Single-residue replacements in a nanobody designed against HlyU

The target is the transcriptional activator HlyU from Hoeflea.

Target sequence: MAGILGSIRNLFGGKSASSPPVAANEPETYKDCQIYAEPMPEGGQWRLAGRIVKGEGEAAREHKFIRADIFTNRDEVEAATYRKARQIIDEQGPALFR

Starting nanobody, numbered sequentially along the chain: EVQLVESGGGVVQPGGSLRLSCAASGFTISDFDMYWYRQAAGIERELIASIFTIGETDYVDSVKGRFTISRDNSENTMYLQMNSLRAEDTGLYYCAAANPKSRRPRFDYWGQGTLVTVSS

The two are predicted to dock like this:
């Protein structure tokens, strides 16, 4: 645990559950999935990250993804997140939630 | 108890190779997206390679063609093969894990790091 605290304190202060302010725009619907862009702040930049949700309520299944791409501009990282998510959905199909 | 323990760092000459290991305990690495980060002195740490549960790998441009991420599920260990090392590859190398089915918005586990020094 020490490495996590020491490594990420510059990123956002260590509070995982209390940072909804970086919540994305409304989700994009693509092929019966909902894509949420949830970029991660890293040193004044934004890391490409999001989640793909299929289904509703307690039956909903999620796939979180975090990628190497970083951006200075929030709008650019959100657009890139949607594009990556669509690519993941297209390439993986049903296997995505296995 | 969950742990990620890196090893394999050391001092190497430019053009040389090292293989880093990230041994996991307390969880099964095949269920997680696994990542390598590095951090040079005075610079923000950088995600450099990833291997995902969906079978893909991802690299930043500066290491493509030189570094290869892999995992051995029977040993519950991830690796980073680093070839053609350069001075700018010097840094502390960390592994990290994220459960893609977790609702947490970020990495679940981090290692302590292993130092790689590329110098003549």
């Amino acid at each position: 645990m020490a490495g996590i605290l020491g490594s990420i304190r510059n990123l956002f202060g260590g509070k995982s559950a209390s940072s909804p302010p970086v919540a994305a725009n409304e989700p994009e619907t693509y092929k019966d999935c909902q894509i949420y862009a949830e970029p991660m702040p890293e040193g004044g930049q934004w890391r490409l990250a999001g989640r793909i949700v299929k289904g509703e309520g307690e039956a909903a299944r999620e796939h979180k993804f975090i990628r190497a791409d970083i951006f200075t501009n929030r709008d650019e990282v959100e657009a890139a997140t949607y594009r990556k998510a669509r690519q993941i959905i297209d390439e993986q199909g049903p296997a995505l939630f296995r | 108890e969950v742990q990620l323990v890196e090893s394999g760092g050391g001092v190497v000459q430019p053009g040389g190779s090292l293989r880093l290991s990230c041994a996991a305990s307390g969880f099964t690495i095949s269920d997680f997206d696994m990542y390598w980060y590095r951090q040079a002195a005075g610079i923000e740490r950088e995600l450099i390679a990833s291997i995902f549960t969906i079978g893909e790998t991802d690299y930043v441009d500066s290491v493509k063609g030189r570094f290869t991420i892999s995992r051995d599920n029977s040993e519950n260990t991830m690796y980073l093969q680093m070839n053609s090392l350069r001075a700018e590859d010097t840094g502390l190398y960390y592994c990290a894990a994220a459960n893609p089915k977790s609702r947490r918005p970020r990495f679940d586990y981090w290692g302590q790091g292993t130092l790689v020094t590329v110098s003549s």

All structures and effects described here are computed predictions, and none comes from an assay.

1. In the nanobody's CDR3, p.Pro100Tyr is predicted to be deleterious. Pro100 rests against target His63 and forms a main-chain hydrogen bond with target Lys64, whereas the mutant cannot be placed reliably on the target. Proline's rigid ring may hold the loop in shape for that bond. The starting design remains the template.

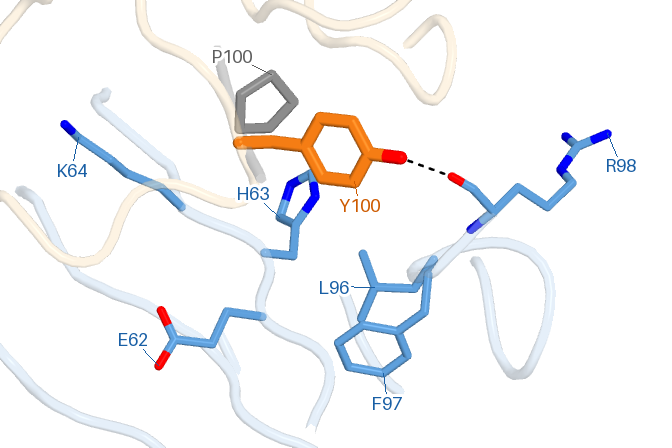
The p.Pro100Tyr site, with the old side chain gray, the new one orange, and target residues including His63 and Lys64 blue. Throughout, dashed lines are the polar contacts of just the one model drawn; the description keeps to bonds found in a majority of the models.

2. The predicted effect of p.Arg104Gln, also in CDR3, is positive. Both residues hydrogen-bond to target Lys64 through their backbone. The binder shifts, bringing its Arg103 near the like-charged target Arg51. Shedding a positive charge beside Lys64 may help, although no new contact explains the gain. This mutant becomes the template.

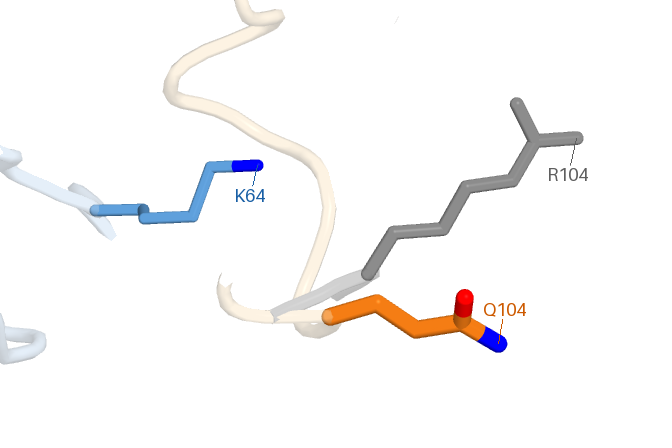
The p.Arg104Gln site with target Lys64.

3. Predicted binding is weaker with p.Arg103Thr in CDR3. Although close to target Arg51, the arginine packs against it and forms a salt bridge with target Glu62. The mutant binds in a different orientation, where threonine only grazes target Ile66, so the loss is hard to assign to any one contact.

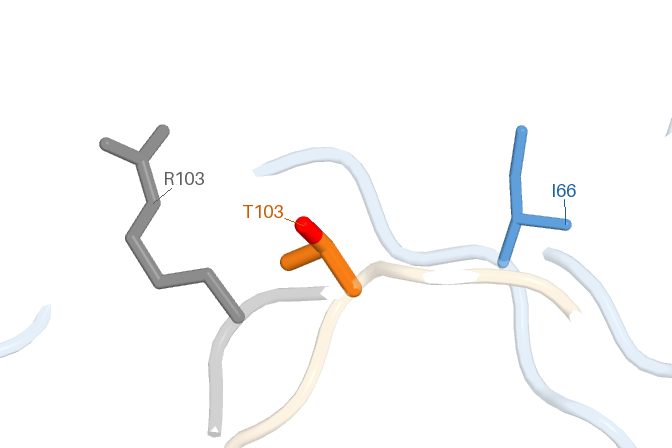
The p.Arg103Thr site with target Ile66, the template overlaid on the mutant's pose.

4. The CDR1 replacement p.Tyr35Ile is predicted to be severely damaging. Tyr35 lies against target Ile66 and hydrogen-bonds to its backbone, while the mutant has no dependable binding geometry. Isoleucine is hydrophobic but lacks the reach and hydroxyl group that probably let tyrosine do both jobs.

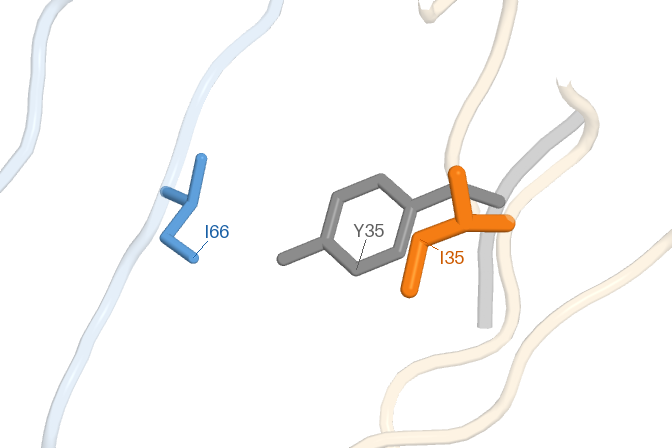
The p.Tyr35Ile site with target Ile66.

5. In CDR3, p.Phe107Val is predicted to destabilize the complex greatly. The phenyl ring covers target Met40 and Ile66, a hydrophobic patch on the strands. With valine, the binder's placement is uncertain, plausibly because the short side chain cannot span this patch.

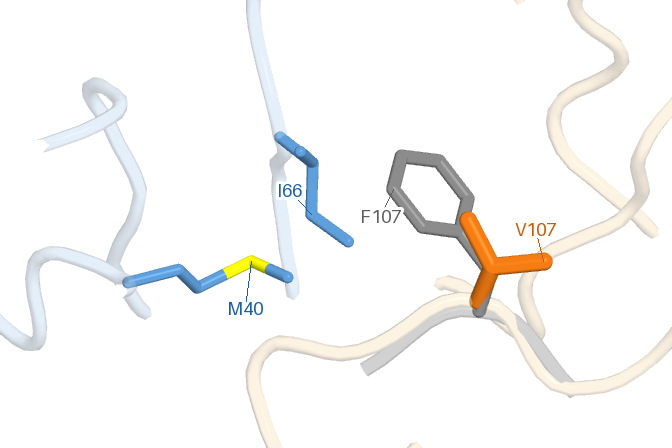
The p.Phe107Val site with target Met40 and Ile66, the mutant overlaid on the template's pose.

6. The CDR3 replacement p.Ser102Gln has a negative predicted effect. Serine makes only marginal contact with target Lys64, and the glutamine backbone gains a hydrogen bond to it. The contacts do not explain why the mutant fares worse.

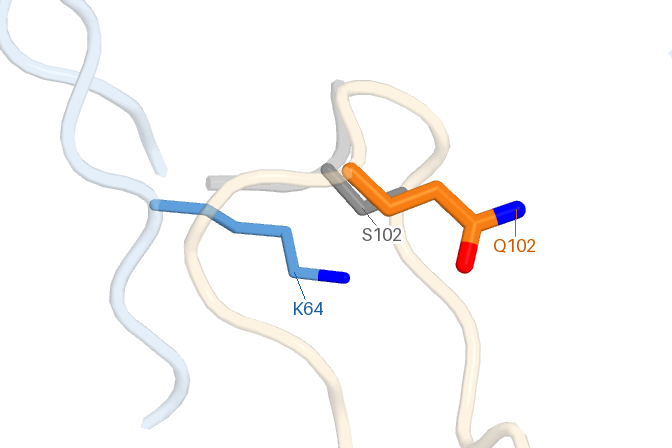
The p.Ser102Gln site with target Lys64.

7. Predicted binding is much stronger with p.Arg106Gly in CDR3. The backbone hydrogen bond to target Lys64 survives removal of the side chain. As the binder shifts, its Arg103 moves away from target Arg51 and its Glu56 loses a salt bridge to target Arg67. Less bulk, less positive charge or greater backbone freedom may let the loop settle better. The template now carries Gln104 and Gly106.

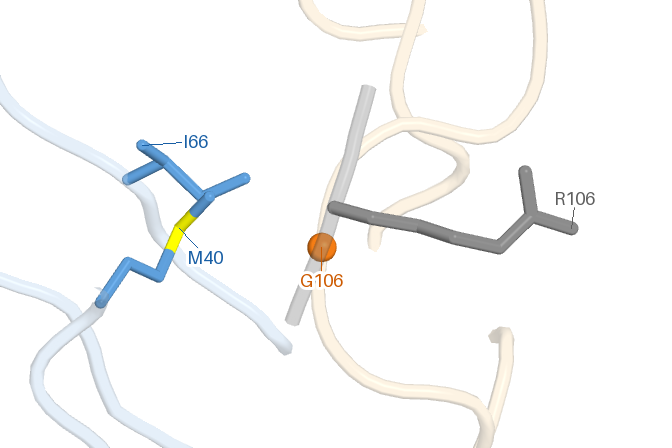
The p.Arg106Gly site with target Met40 and Ile66.

8. In CDR2, p.Phe52Thr is predicted to be damaging. Phenylalanine lies against Arg67 in a target loop, which threonine scarcely reaches. The binder moves, its Arg45 meeting target Ala17 and its Asp58 bonding to the backbone of target Ala68. These additions apparently do not replace a broad aromatic face against arginine.

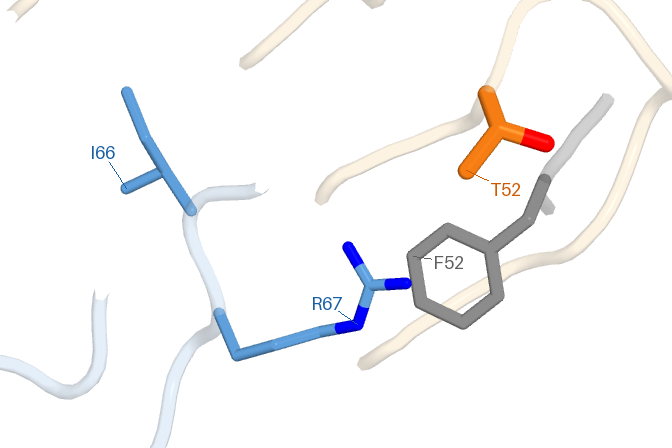
The p.Phe52Thr site with target Ile66 and Arg67.

9. The predicted effect of p.Asn99His in CDR3 is strongly negative. Either residue only brushes target Lys64, so the contacts offer no explanation. The larger ring might disturb the conformation of the loop itself.

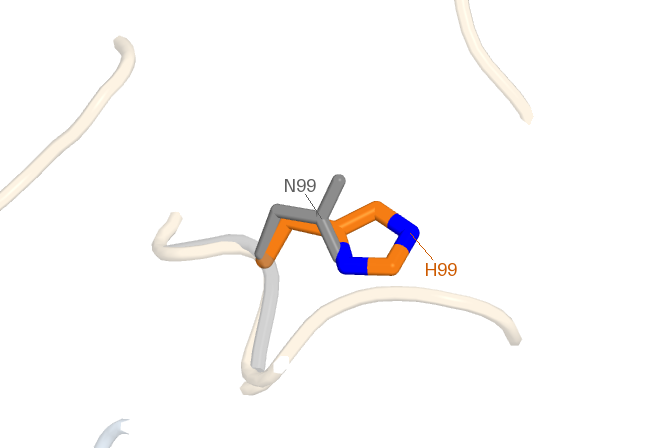
The p.Asn99His site, the template overlaid on the mutant's pose, with no target residue near enough to draw.

10. The CDR3 replacement p.Phe107Trp is predicted to be deleterious. Tryptophan retains the packing against target Met40 and Ile66 and extends to target Arg47, while binder Glu56 regains its salt bridge to target Arg67. The added contacts bring no benefit. Together with the valine mutant, this suggests a site sized for phenylalanine.

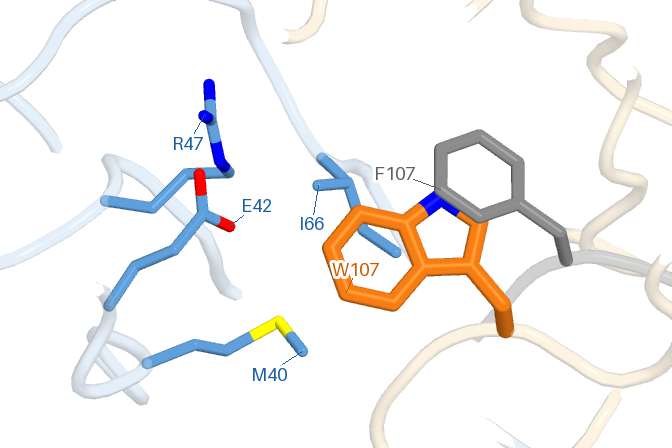
The p.Phe107Trp site with target Met40, Glu42, Arg47 and Ile66.

11. At the base of CDR3, p.Ala98Phe is predicted to be highly damaging. Alanine just reaches target Lys64 and Ile66, whereas phenylalanine presses on both and on Phe65. Binder Glu56 and Asp58 gain contacts with target Arg67 and Ala68, respectively. However, binder Tyr37 loses its hydrogen bond to target Glu42, and binder Arg103 parts from target Glu62. The ring may act as a wedge in an already close fit.

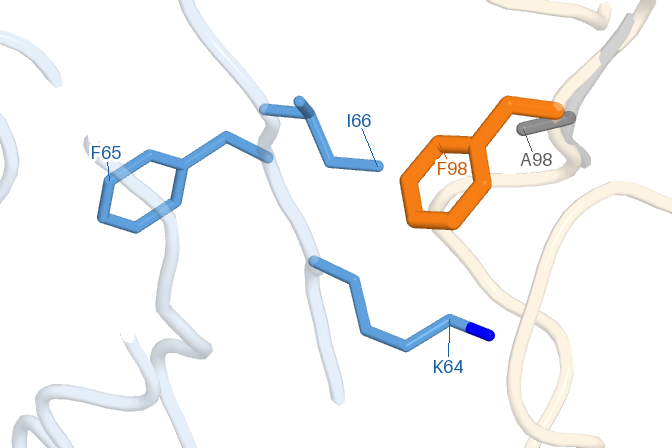
The p.Ala98Phe site with target Lys64, Phe65 and Ile66, the template overlaid on the mutant's pose.

12. Predicted binding is far weaker with p.Ile54Asp in CDR2. Isoleucine sits against target Ile88 and the helical Gln92. Aspartate keeps no consistent contact, and the binder shifts. A short, charged side chain probably suits water better than this packing surface.

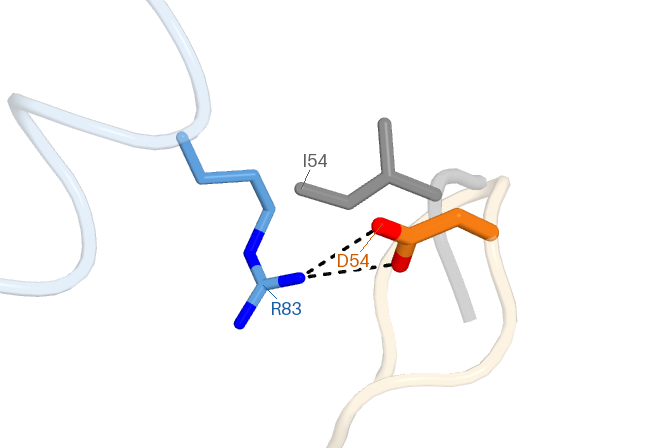
The p.Ile54Asp site with target Arg83, the template overlaid on the mutant's pose.

13. In CDR3, p.Asp108Tyr is predicted to destabilize the complex severely. Aspartate forms a salt bridge with target Lys64, which uncharged tyrosine cannot reproduce, and no trustworthy arrangement emerges for the mutant. The charge pair likely helps anchor the loop on the target strand.

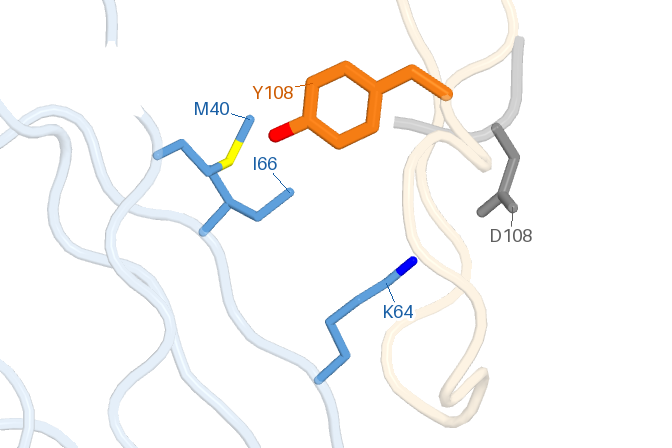
The p.Asp108Tyr site with target Met40, Lys64 and Ile66, the mutant overlaid on the template's pose.

14. The CDR2 replacement p.Asp58Asn is predicted to be strongly deleterious. Asp58 lies near target Asp69, so a neutral amide might be expected to relieve repulsion. Instead, the mutant lacks a well-defined binding mode, a result that the template's contacts do not account for.

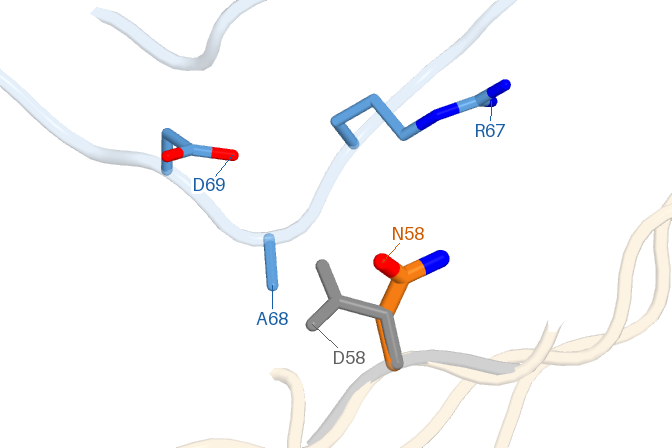
The p.Asp58Asn site with target Arg67, Ala68 and Asp69, the mutant overlaid on the template's pose.

15. For p.Arg103Tyr in CDR3, the predicted effect is large and negative. Arginine packs and pairs its charge with target Glu62, whereas the mutant cannot be positioned with confidence. The salt bridge is no longer possible, but a poor fit of the rigid, bulky ring could also be responsible.

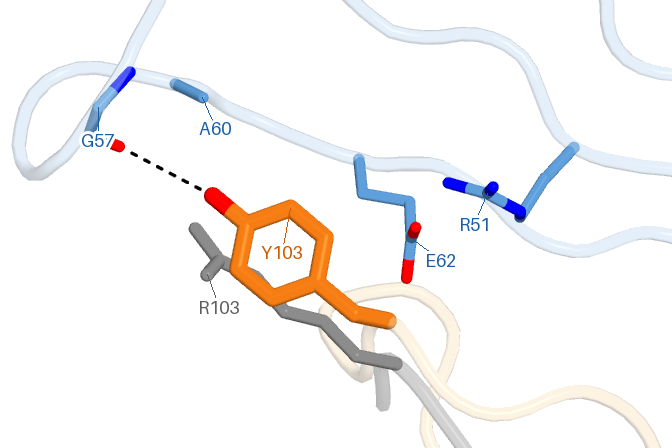
The p.Arg103Tyr site with target Arg51, Gly57, Ala60 and Glu62.

16. In CDR2, p.Ile54Tyr weakens predicted binding. Tyrosine keeps the contact with target Gln92 but exchanges target Ile88 for His63 and Leu96. Binder Glu56 and Asp58 gain salt bridges to target Arg67, while binder Asp108 loses its bridge to target Lys64. Taken with the aspartate mutant, this suggests a preference for a compact hydrophobic side chain.

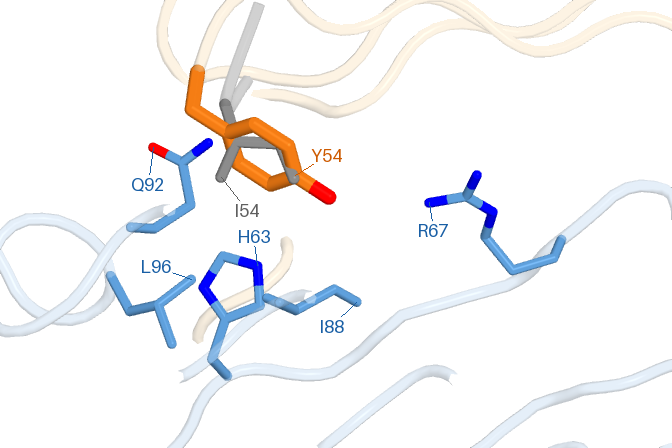
The p.Ile54Tyr site with target His63, Arg67, Ile88, Gln92 and Leu96.

17. The CDR2 replacement p.Asp58Glu is predicted to be advantageous. The negative charge stays near target Asp69, but in a shifted pose glutamate packs against target Ala68 and hydrogen-bonds to its backbone. The extra methylene probably supplies reach while preserving the carboxylate that asparagine lacks. Glu58 joins the template.

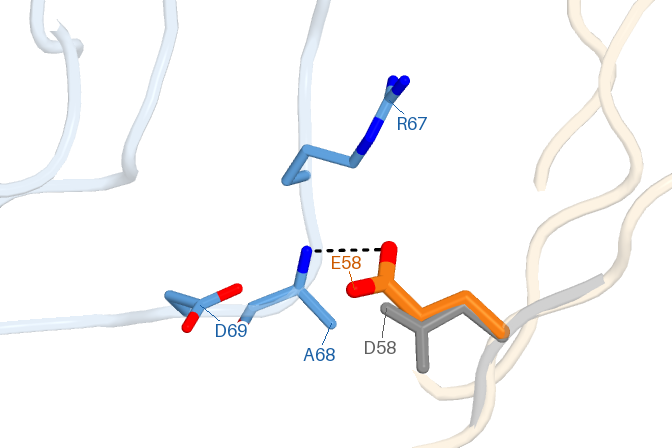
The p.Asp58Glu site with target Arg67, Ala68 and Asp69, the previous template overlaid on the mutant's pose.

18. In CDR3, p.Arg103Ser is predicted to be neutral. In this template, arginine forms a salt bridge with target Glu62 and hydrogen bonds to the backbone of target Gly57 and Ala60. Serine only skims target Arg51 and Glu62, and the binder shifts. The arginine contacts thus appear dispensable here, and the threonine and tyrosine losses may reflect side-chain shape or their earlier templates. The template keeps Arg103.

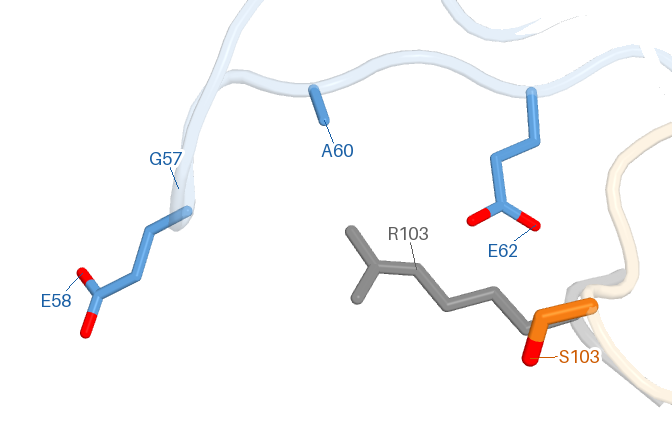
The p.Arg103Ser site with target Gly57, Glu58, Ala60 and Glu62.

The best design combines p.Asp58Glu, p.Arg104Gln and p.Arg106Gly, and its predicted binding is much stronger than that of the starting nanobody. Its interface is modelled with confidence.

Final sequence: EVQLVESGGGVVQPGGSLRLSCAASGFTISDFDMYWYRQAAGIERELIASIFTIGETEYVDSVKGRFTISRDNSENTMYLQMNSLRAEDTGLYYCAAANPKSRQPGFDYWGQGTLVTVSS

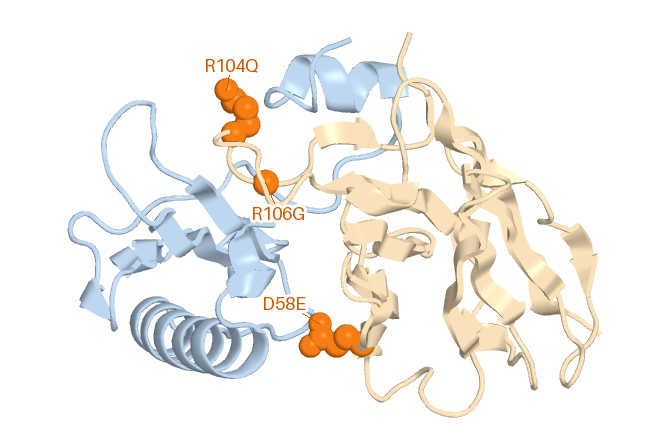
The whole final complex, with the target pale blue, the binder pale orange and side chains that differ from the start as orange spheres.

The predictions favor a binder built around the target strand bearing Lys64 and Ile66. Target Lys64 takes backbone hydrogen bonds from binder Pro100, Gln104 and Gly106 and a salt bridge from binder Asp108. Glutamine at 104 and especially glycine at 106 are preferred to arginine. Target Ile66 is best covered by aromatic residues: binder Tyr35, which also bonds to its backbone, and binder Phe107, which extends to target Met40. In CDR2, the predictions favor an aromatic ring at 52 against target Arg67, a compact hydrophobic residue at 54 against target Gln92, and glutamate at 58 to reach target Ala68.

On the binder, the predictions argue against larger side chains at 98, 99, 100 and 102, against shrinking the aromatic residues at 35, 52 and 107, and against tryptophan at 107. They also disfavor aspartate or tyrosine at 54 and loss of the acid at 58 or 108. Position 103 accepts arginine or serine, but not threonine or tyrosine in the templates tested. Extra contacts alone are a poor guide, since several mutants that add them have weaker predicted binding.